Nanobody replacements against a LuxR family regulator

The target was a two-component LuxR family transcriptional regulator from Pirellulaceae: MNAQIQSIVYVVDDDDVVLRAVVRCLEQVGHHVVPFRSAEDFLDQYQDNHVGCLVLDLCLTGMNGHRLQEELRERDICIPILFMSGHASIQDATQSFRMGAVDFLEKPLDIECLKRRVAAAIEKDRSRRKKKRRLDEIGRLIDGLTDREREIMRLVVDGMATKKIAHQLDISPKTVEVHRSNITKRMCVESVAQLVGMVTEYRLANES

The starting nanobody, numbered sequentially along its chain, was: EVQLVESGGGLVQAGGSLRLSCVASGIDIKGKFMAWYRQPPGNERDWVATITGDFTLYADSVKGRFTVSRDNAKNTLYLQMNSLEPEDTATYYCWDPIRSIWGQGTLVTVSS

Predicted starting complex, target first:
């Protein structure tokens, strides 16, 4: 029988009572919880290699919770953050969400609420990581095309007919068809429709 | 190469004691998160104990009977198990979740 740890809940709080409560409640329902007593200790040990979420006390000694959130953003770490605070202001909650937090919990923690919010955050991270892997793969396939192939791919995805592509690039329609065949092969798709769908997904994810 | 090797399991009568060891190689476990899990026969792995720095925590089923500790000089994690009950029968594993490394396990059998 195999046991797999599929997700990790990281908890950062300098209050040992909170850490003990979170570890107890979440481990009992099958989450693996990794507690840290400081933001610095979390940063020193964290590796971005598991689906999970970060339950983060806002008011830490040393590096506080908003500062940790900003540091993670600067490192391009997109783990979902659920803040917790005993003295939350509307201002603190608003800043947390503006910076990308997925939730904000008031202490003392409602254990059943924590379980639900952690589960939701983990599923958000799972979906995000799956989408990122797909987009990275598409990007690598595009980077594997020649400059000419990328140019023709852009025109095909934009809906330009083979004859017009041929005219615009001053090449034969047959040459365009050969390039289209090579592009679909190198992009690992079976049809132009699949190519358009794949590249459109990639373009939409990269729009600012 | 990182390895965790558990030892110290065996057969013991109810009410007895055992000390399990987990020797780490390829990494330094000083101050880092480490955990003990156990897998009863035919069941899934259950969390037993956690240590990070000087913070320790135990599952309710073992609290007061089991103690997790670490010897940094020997790079070894320990689980002292006292007042053993037949329900404690399981294969015991140490785990480093940050590097996703499990030990091979050591079997503990508690007879009535």
């Amino acid at each position: 029988m195999n046991a797999q740890i599929q997700s990790i809940v990281y908890v950062v709080d300098d209050d040992d009572v909170v850490l003990r409560a979170v570890v107890r409640c979440l481990e009992q329902v099958g989450h693996h919880v990794v507690p840290f007593r400081s933001a610095e200790d979390f940063l020193d040990q964290y590796q971005d290699n598991h689906v999970g979420c970060l339950v983060l006390d806002l008011c830490l000694t040393g590096m506080n919770g908003h500062r940790l959130q900003e540091e993670l953003r600067e490192r391009d770490i997109c783990i979902p953050i659920l803040f917790m605070s005993g003295h939350a202001s509307i201002q603190d909650a608003t800043q947390s969400f503006r910076m990308g937090a997925v939730d904000f919990l008031e202490k003392p923690l409602d254990i059943e609420c924590l379980k639900r919010r952690v589960a939701a955050a983990i599923e958000k991270d799972r979906s995000r990581r799956k989408k990122k892997r797909r987009l990275d793969e598409i990007g690598r396939l595009i980077d594997g095309l020649t400059d000419r192939e990328r140019e023709i791919m852009r025109l095909v995805v934009d809906g330009m007919a083979t004859k017009k592509i041929a005219h615009q690039l001053d090449i034969s329609p047959k040459t365009v068809e050969v390039h289209r065949s090579n592009i679909t092969k190198r992009m690992c798709v079976e049809s132009v429709a699949q190519l358009v769908g794949m590249v459109t997904e990639y373009r939409l994810a990269n729009e600012s | 190469e990182v390895q965790l090797v558990e030892s110290g399991g065996g057969l013991v009568q109810a009410g007895g004691s055992l000390r399990l060891s987990c020797v780490a190689s390829g990494i330094d476990i000083k101050g880092k998160f480490m955990a003990w899990y156990r897998q009863p026969p035919g069941n899934e792995r259950d969390w037993v104990a956690t240590i990070t720095g000087d913070f320790t925590l135990y599952a309710d089923s073992v609290k007061g009977r089991f103690t997790v500790s670490r010897d940094n000089a020997k790079n070894t994690l320990y689980l002292q198990m006292n007042s053993l009950e037949p329900e404690d029968t399981a294969t015991y594993y140490c785990w480093d979740p940050i590097r996703s490394i499990w030990g091979q396990g050591t079997l503990v059998t508690v007879s009535s």

All structures and binding effects here were computed rather than measured, and may be mistaken.

Candidate 1. Replacing binder phenylalanine 33 to aspartate, in CDR1, was predicted to be strongly deleterious. The ring had rested against target Val34 and Pro35, and without it no reliable complex was modelled. A short, charged side chain probably suited this nonpolar patch poorly. The starting design remained the baseline.

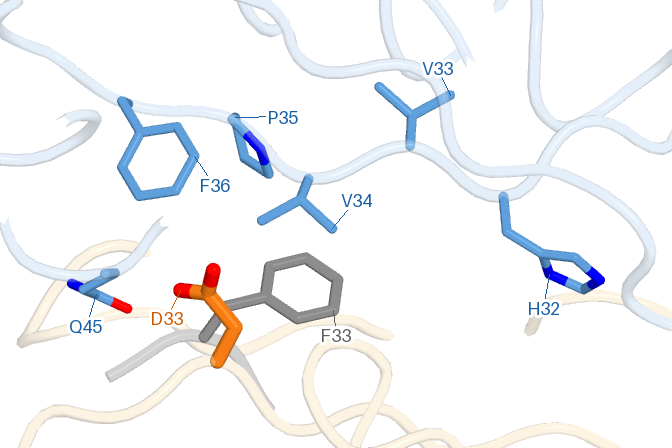
Phenylalanine 33 to aspartate near target Val34 and Pro35, with the old side chain gray, the new one orange and target residues blue. Dashes in these pictures mark polar contacts in a single prediction; the discussion ignores those that don't recur across predictions.

Candidate 2. Threonine 52 to methionine in CDR2, with isoleucine 98 to tyrosine in CDR3, was predicted to bind much worse. Thr52 had grazed target Pro35, while Ile98 had lain against target Gln45 and Gln47. Both replacements added bulk, but the uncertain pose left the responsibility unclear.

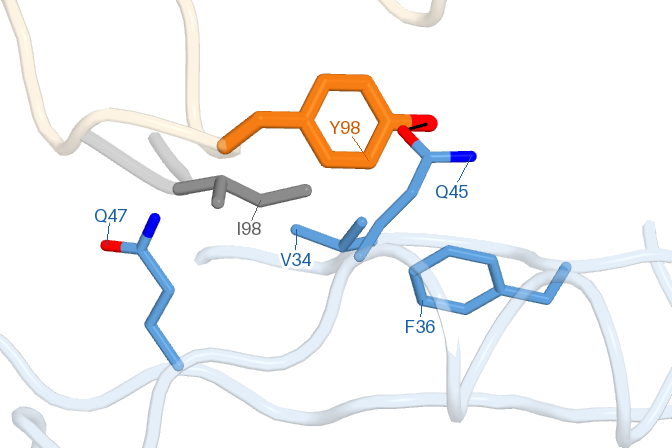
Isoleucine 98 to tyrosine near target Gln45 and Gln47.

Candidate 3. Phenylalanine 33 to methionine, alanine 35 to aspartate and phenylalanine 55 to tryptophan together were expected to hurt greatly. Binder Phe55, in CDR2, had nestled among target Asp16, Leu19, Arg20 and Pro35, whereas Ala35 had no lasting contact. No dependable pose emerged. Losing the ring at 33, adding a nearby charge or enlarging the ring at 55 could each have contributed.

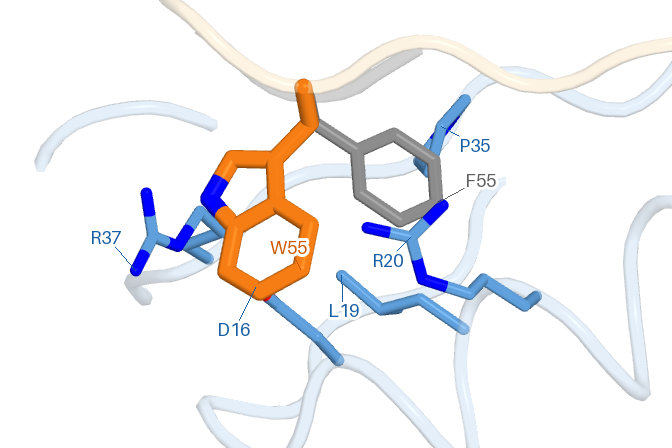
Phenylalanine 55 to tryptophan, overlaid on the baseline pose, near target Asp16, Leu19, Arg20 and Pro35.

Candidate 4. Aspartate 54 to serine, in CDR2, was predicted to weaken binding. The aspartate had formed a salt bridge with target Arg37, which neutral serine could not reproduce. The variant's placement was uncertain, so an effect on loop shape was also possible.

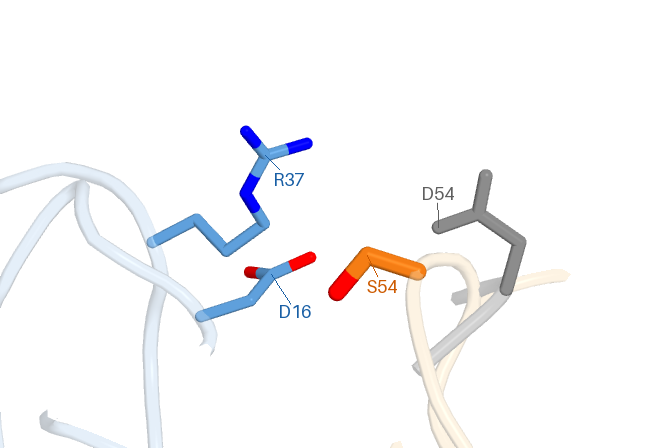
Aspartate 54 to serine near target Asp16 and Arg37.

Candidate 5. Phenylalanine 33 to tyrosine, with threonine 52 to serine, was predicted to bind better. Tyr33 preserved the packing on target Val34 and Pro35, added a hydrogen bond to the backbone of target Val33, and bonded through its own backbone to target Gln45. Ser52, like threonine, only brushed Pro35. Keeping the ring while adding polar contacts may have helped, though neither replacement was tested alone. Both entered the baseline.

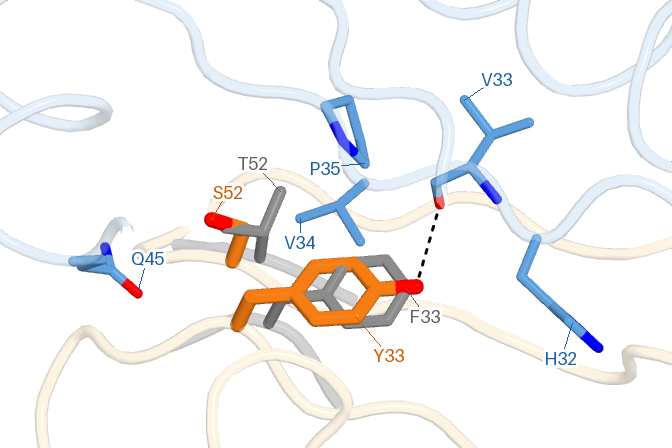
Phenylalanine 33 to tyrosine and threonine 52 to serine near target Val33, Val34, Pro35 and Gln45.

Candidate 6. Leucine 57 to tyrosine, in CDR2, was expected to reduce affinity. Both side chains lay against Arg20, Val23 and Arg24 on a target helix. However, framework Tyr37 lost its hydrogen bond to target Glu27, and framework Trp47 lost its packing on target Val23 and Glu27. The larger ring may have held the framework away from the helix.

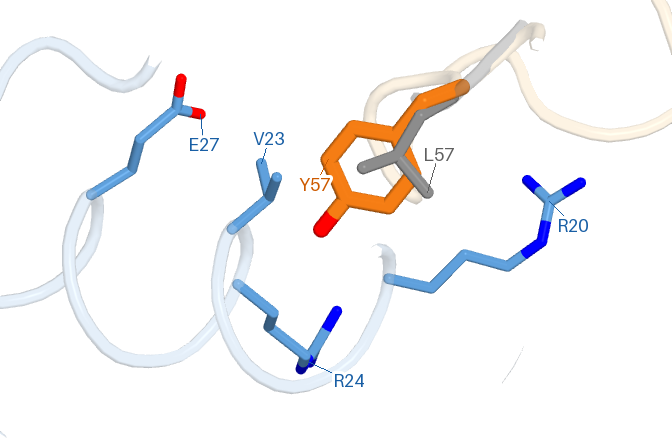
Leucine 57 to tyrosine near target Arg20, Val23, Arg24 and Glu27.

Candidate 7. Aspartate 54 to proline, with serine 100 to glycine in CDR3, was predicted to be highly deleterious. Pro54 gave up the salt bridge to target Arg37. Gly100 lost serine's hydrogen bond to target His50 and only skimmed target Ile5. Framework Tyr93 gained contact with target Met1, apparently too little compensation. Proline's rigidity and glycine's flexibility might also have disturbed their loops.

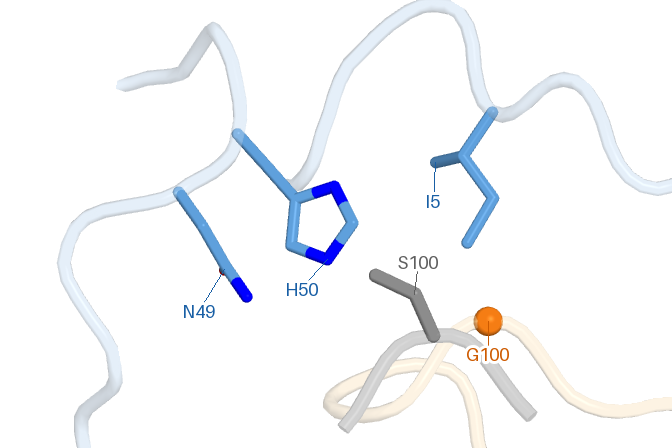
Serine 100 to glycine near target Ile5 and His50.

Candidate 8. Tyrosine 33 to leucine and phenylalanine 55 to glutamine were together predicted to weaken binding severely. The complex could not be modelled convincingly. Both rings flanking target Pro35 were gone, along with the hydroxyl that had reached target Val33. Polar glutamine was plausibly a poor partner for target Leu19, but the two effects could not be separated.

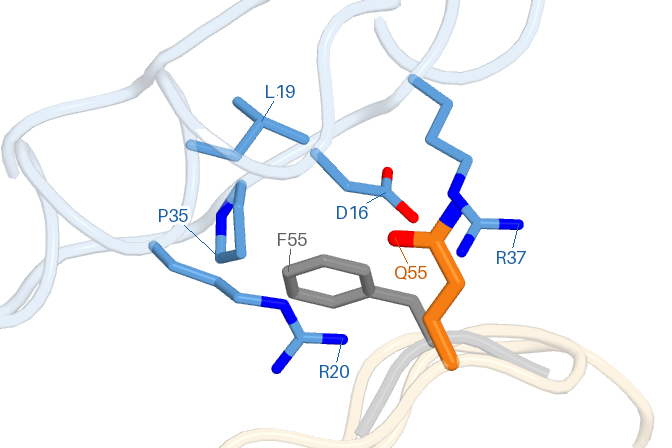
Phenylalanine 55 to glutamine, overlaid on the baseline pose, near target Leu19, Arg20 and Pro35.

Candidate 9. Isoleucine 98 to leucine, with serine 100 to asparagine, was expected to hurt. Leu98 still met target Gln45 but exchanged Gln47 for Tyr10. Asn100 leaned on target His50 without serine's hydrogen bond, and framework Arg45 gained contact with target Met1. These modest exchanges did not clearly explain the result.

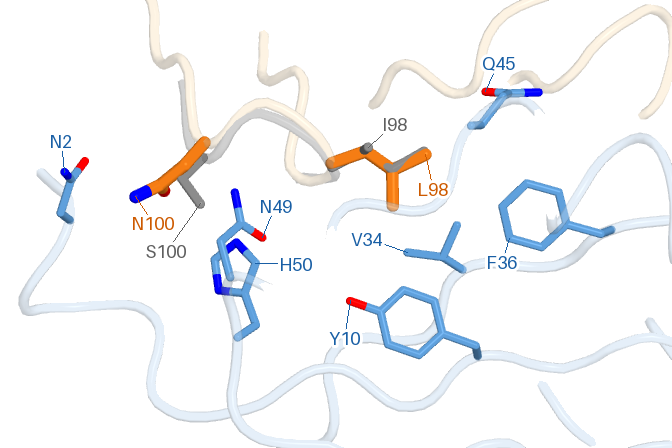
Isoleucine 98 to leucine and serine 100 to asparagine near target Tyr10, Gln45 and His50.

Candidate 10. Isoleucine 98 to tyrosine, on its own, was expected to enhance affinity. Tyr98 left target Gln45, stayed against Gln47 and made a backbone hydrogen bond to Asn49. Elsewhere, binder Tyr37 gained packing on target Glu27, binder Trp95 reached target Ile8, and the backbone of binder Tyr58 bonded to target Arg24, although binder Ser100 lost its bond to His50. The benefit may have come from this broader reseating, and Tyr98 joined the baseline. In hindsight, Met52 was the likelier problem in candidate 2, though the backgrounds differed.

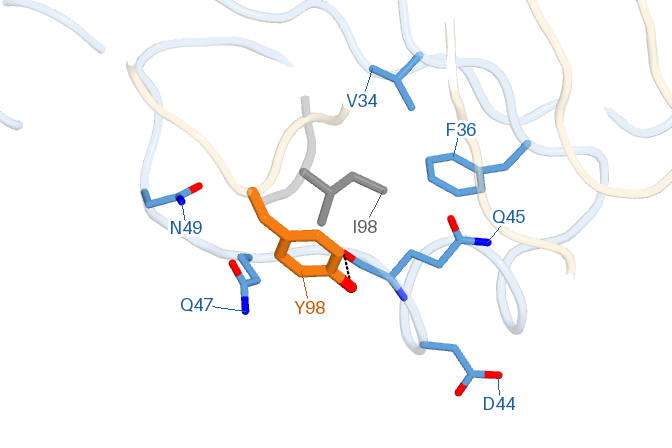
Isoleucine 98 to tyrosine near target Gln45, Gln47 and Asn49.

Candidate 11. Tyrosine 33 to phenylalanine, leucine 57 to alanine and serine 100 to aspartate were jointly predicted to be beneficial. Phe33 kept its contacts with target Val34, Pro35 and Gln45, losing only the bond to Val33. Ala57 made just light contact with target Arg20 and Val23. Asp100 traded a backbone bond with target Ile5 for glancing contacts with Ala3, Gln4, Ile5 and His50. Binder Trp47 now reached target Arg24, binder Phe55 reached Val23, and binder Ser52 bonded to the Pro35 backbone. A smaller residue at 57 may have let its neighbours approach the helix, though no replacement was isolated. All three were carried forward, despite the loss of binder Asp54's salt bridge and binder Arg99's backbone bond to His50.

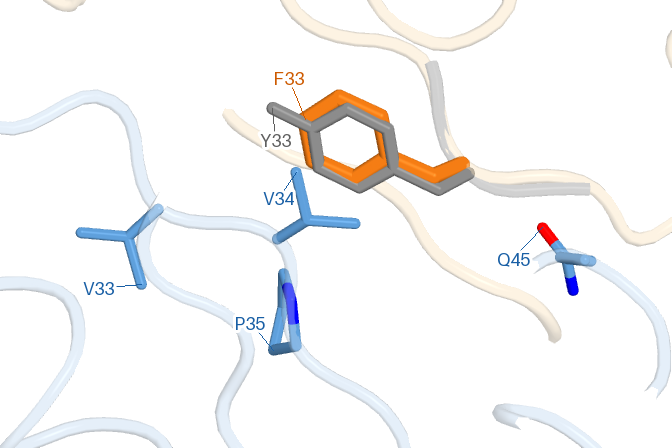
Tyrosine 33 to phenylalanine near target Val33, Val34, Pro35 and Gln45.

Candidate 12. Alanine 57 to aspartate was predicted to be neutral. The carboxylate formed salt bridges with target Arg20 and Arg24, but binder Phe55 lost target Val23, and framework Trp102 lost its contacts with target Asn2 and Ala3. Those losses, and the cost of stripping water from charged groups, may have cancelled the gain. The baseline kept alanine.

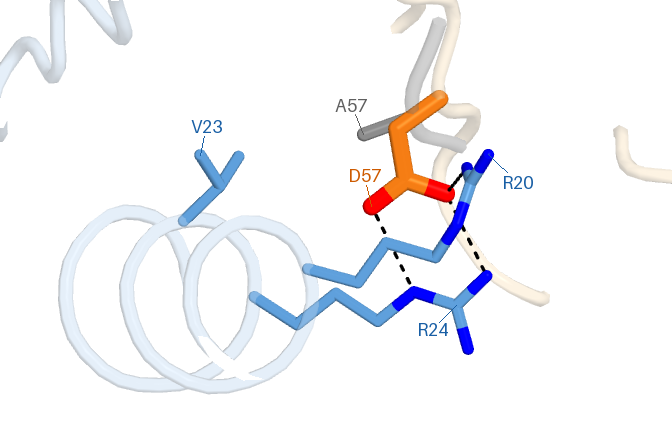
Alanine 57 to aspartate near target Arg20, Val23 and Arg24.

Candidate 13. Tryptophan 95 to leucine, in CDR3, was expected to reduce affinity sharply. Tryptophan had spanned target Ile5 and His32, whereas leucine reached only Ile5. Binder Lys32 and Phe33 lost their hold on target Gln45, and binder Ser52 lost its bond to Pro35. A few gains, including the restored salt bridge from binder Asp54 to Arg37, did not compensate. The broad indole probably helped seat the whole interface.

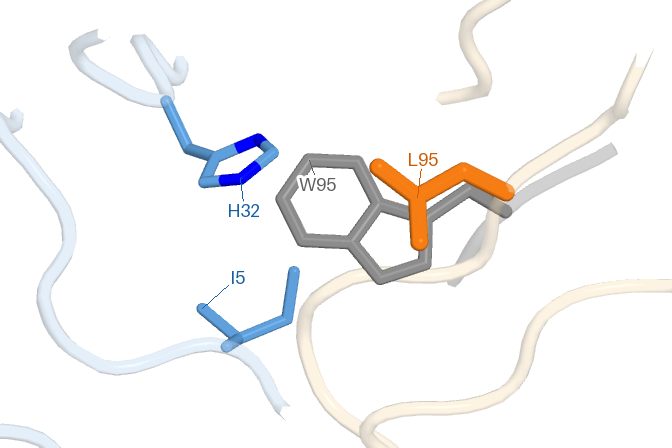
Tryptophan 95 to leucine near target Ile5 and His32.

Candidate 14. Tyrosine 58 to aspartate, tryptophan 95 to tyrosine and tyrosine 98 to arginine were together predicted to bind worse. Asp58 turned a faint contact with target Arg24 into a salt bridge and backbone hydrogen bond. Arg98 lay against target Gln47, which tyrosine had only grazed in this baseline, and binder Lys32 gained a salt bridge to target Asp44. Yet Tyr95, like leucine before it, kept Ile5 and missed His32, a plausible but unisolated cause of the decline.

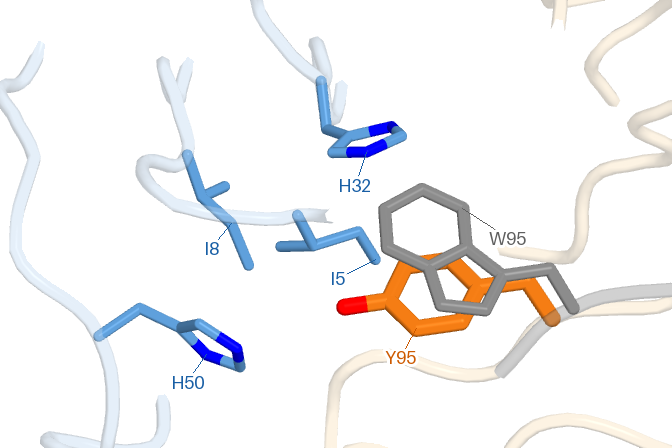
Tryptophan 95 to tyrosine near target Ile5 and His32.

Candidate 15. Phenylalanine 55 to leucine, proline 97 to valine and aspartate 100 to lysine were expected to hurt badly. No trustworthy pose was obtained. Binder Pro97 and Asp100 had made only slight contacts around target His50, whereas Phe55 had been embedded among target Asp16, Leu19, Arg20, Val23 and Pro35. Losing that ring was a likely cause, although altered CDR3 shape or charge could also have mattered.

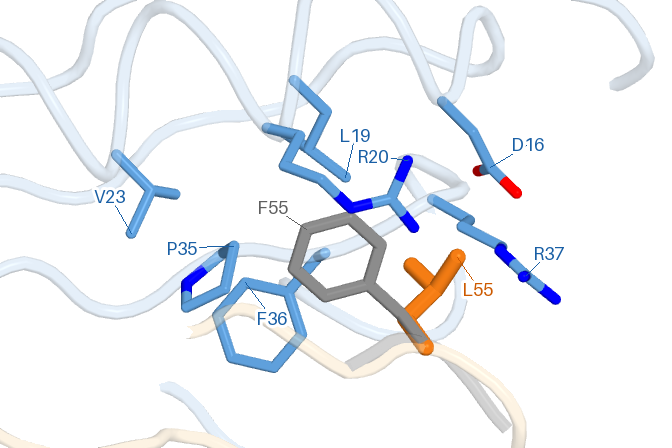
Phenylalanine 55 to leucine, overlaid on the baseline pose, near target Leu19, Arg20, Val23 and Pro35.

Candidate 11 was the best overall, with a confidently modelled interface and much better predicted binding than the start. It differed from the starting design by Ser52, Ala57, Tyr98 and Asp100, and its sequence was: EVQLVESGGGLVQAGGSLRLSCVASGIDIKGKFMAWYRQPPGNERDWVATISGDFTAYADSVKGRFTVSRDNAKNTLYLQMNSLEPEDTATYYCWDPYRDIWGQGTLVTVSS

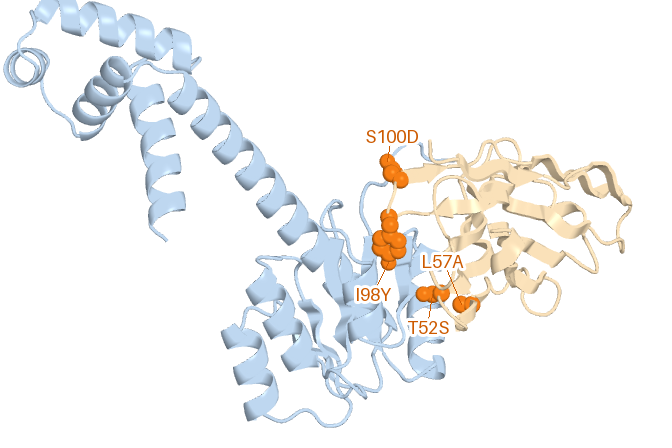
The final complex, with the target pale blue, the binder pale orange and side chains that differ from the start as orange spheres.

For this target, the predictions favored an interface carried by aromatic binder residues: phenylalanine or tyrosine at 33 over target Val34 and Pro35, phenylalanine at 55 between the target helix and Pro35, and tryptophan at 95 across target Ile5 and His32. The evidence at 55 came only from combined replacements. Framework Tyr37, Trp47 and Asp60 held the helix around target Val23, Arg24 and Glu27, while framework Trp102 covered the target's N-terminus. Around this core, the predictions favored small residues at binder positions 52 and 57, tyrosine at 98, and retaining Asp54, even though its salt bridge was dispensable. They argued against a negative charge at 33, a bulky ring at 57, a smaller side chain at 95, and adding salt bridges at the expense of aromatic packing.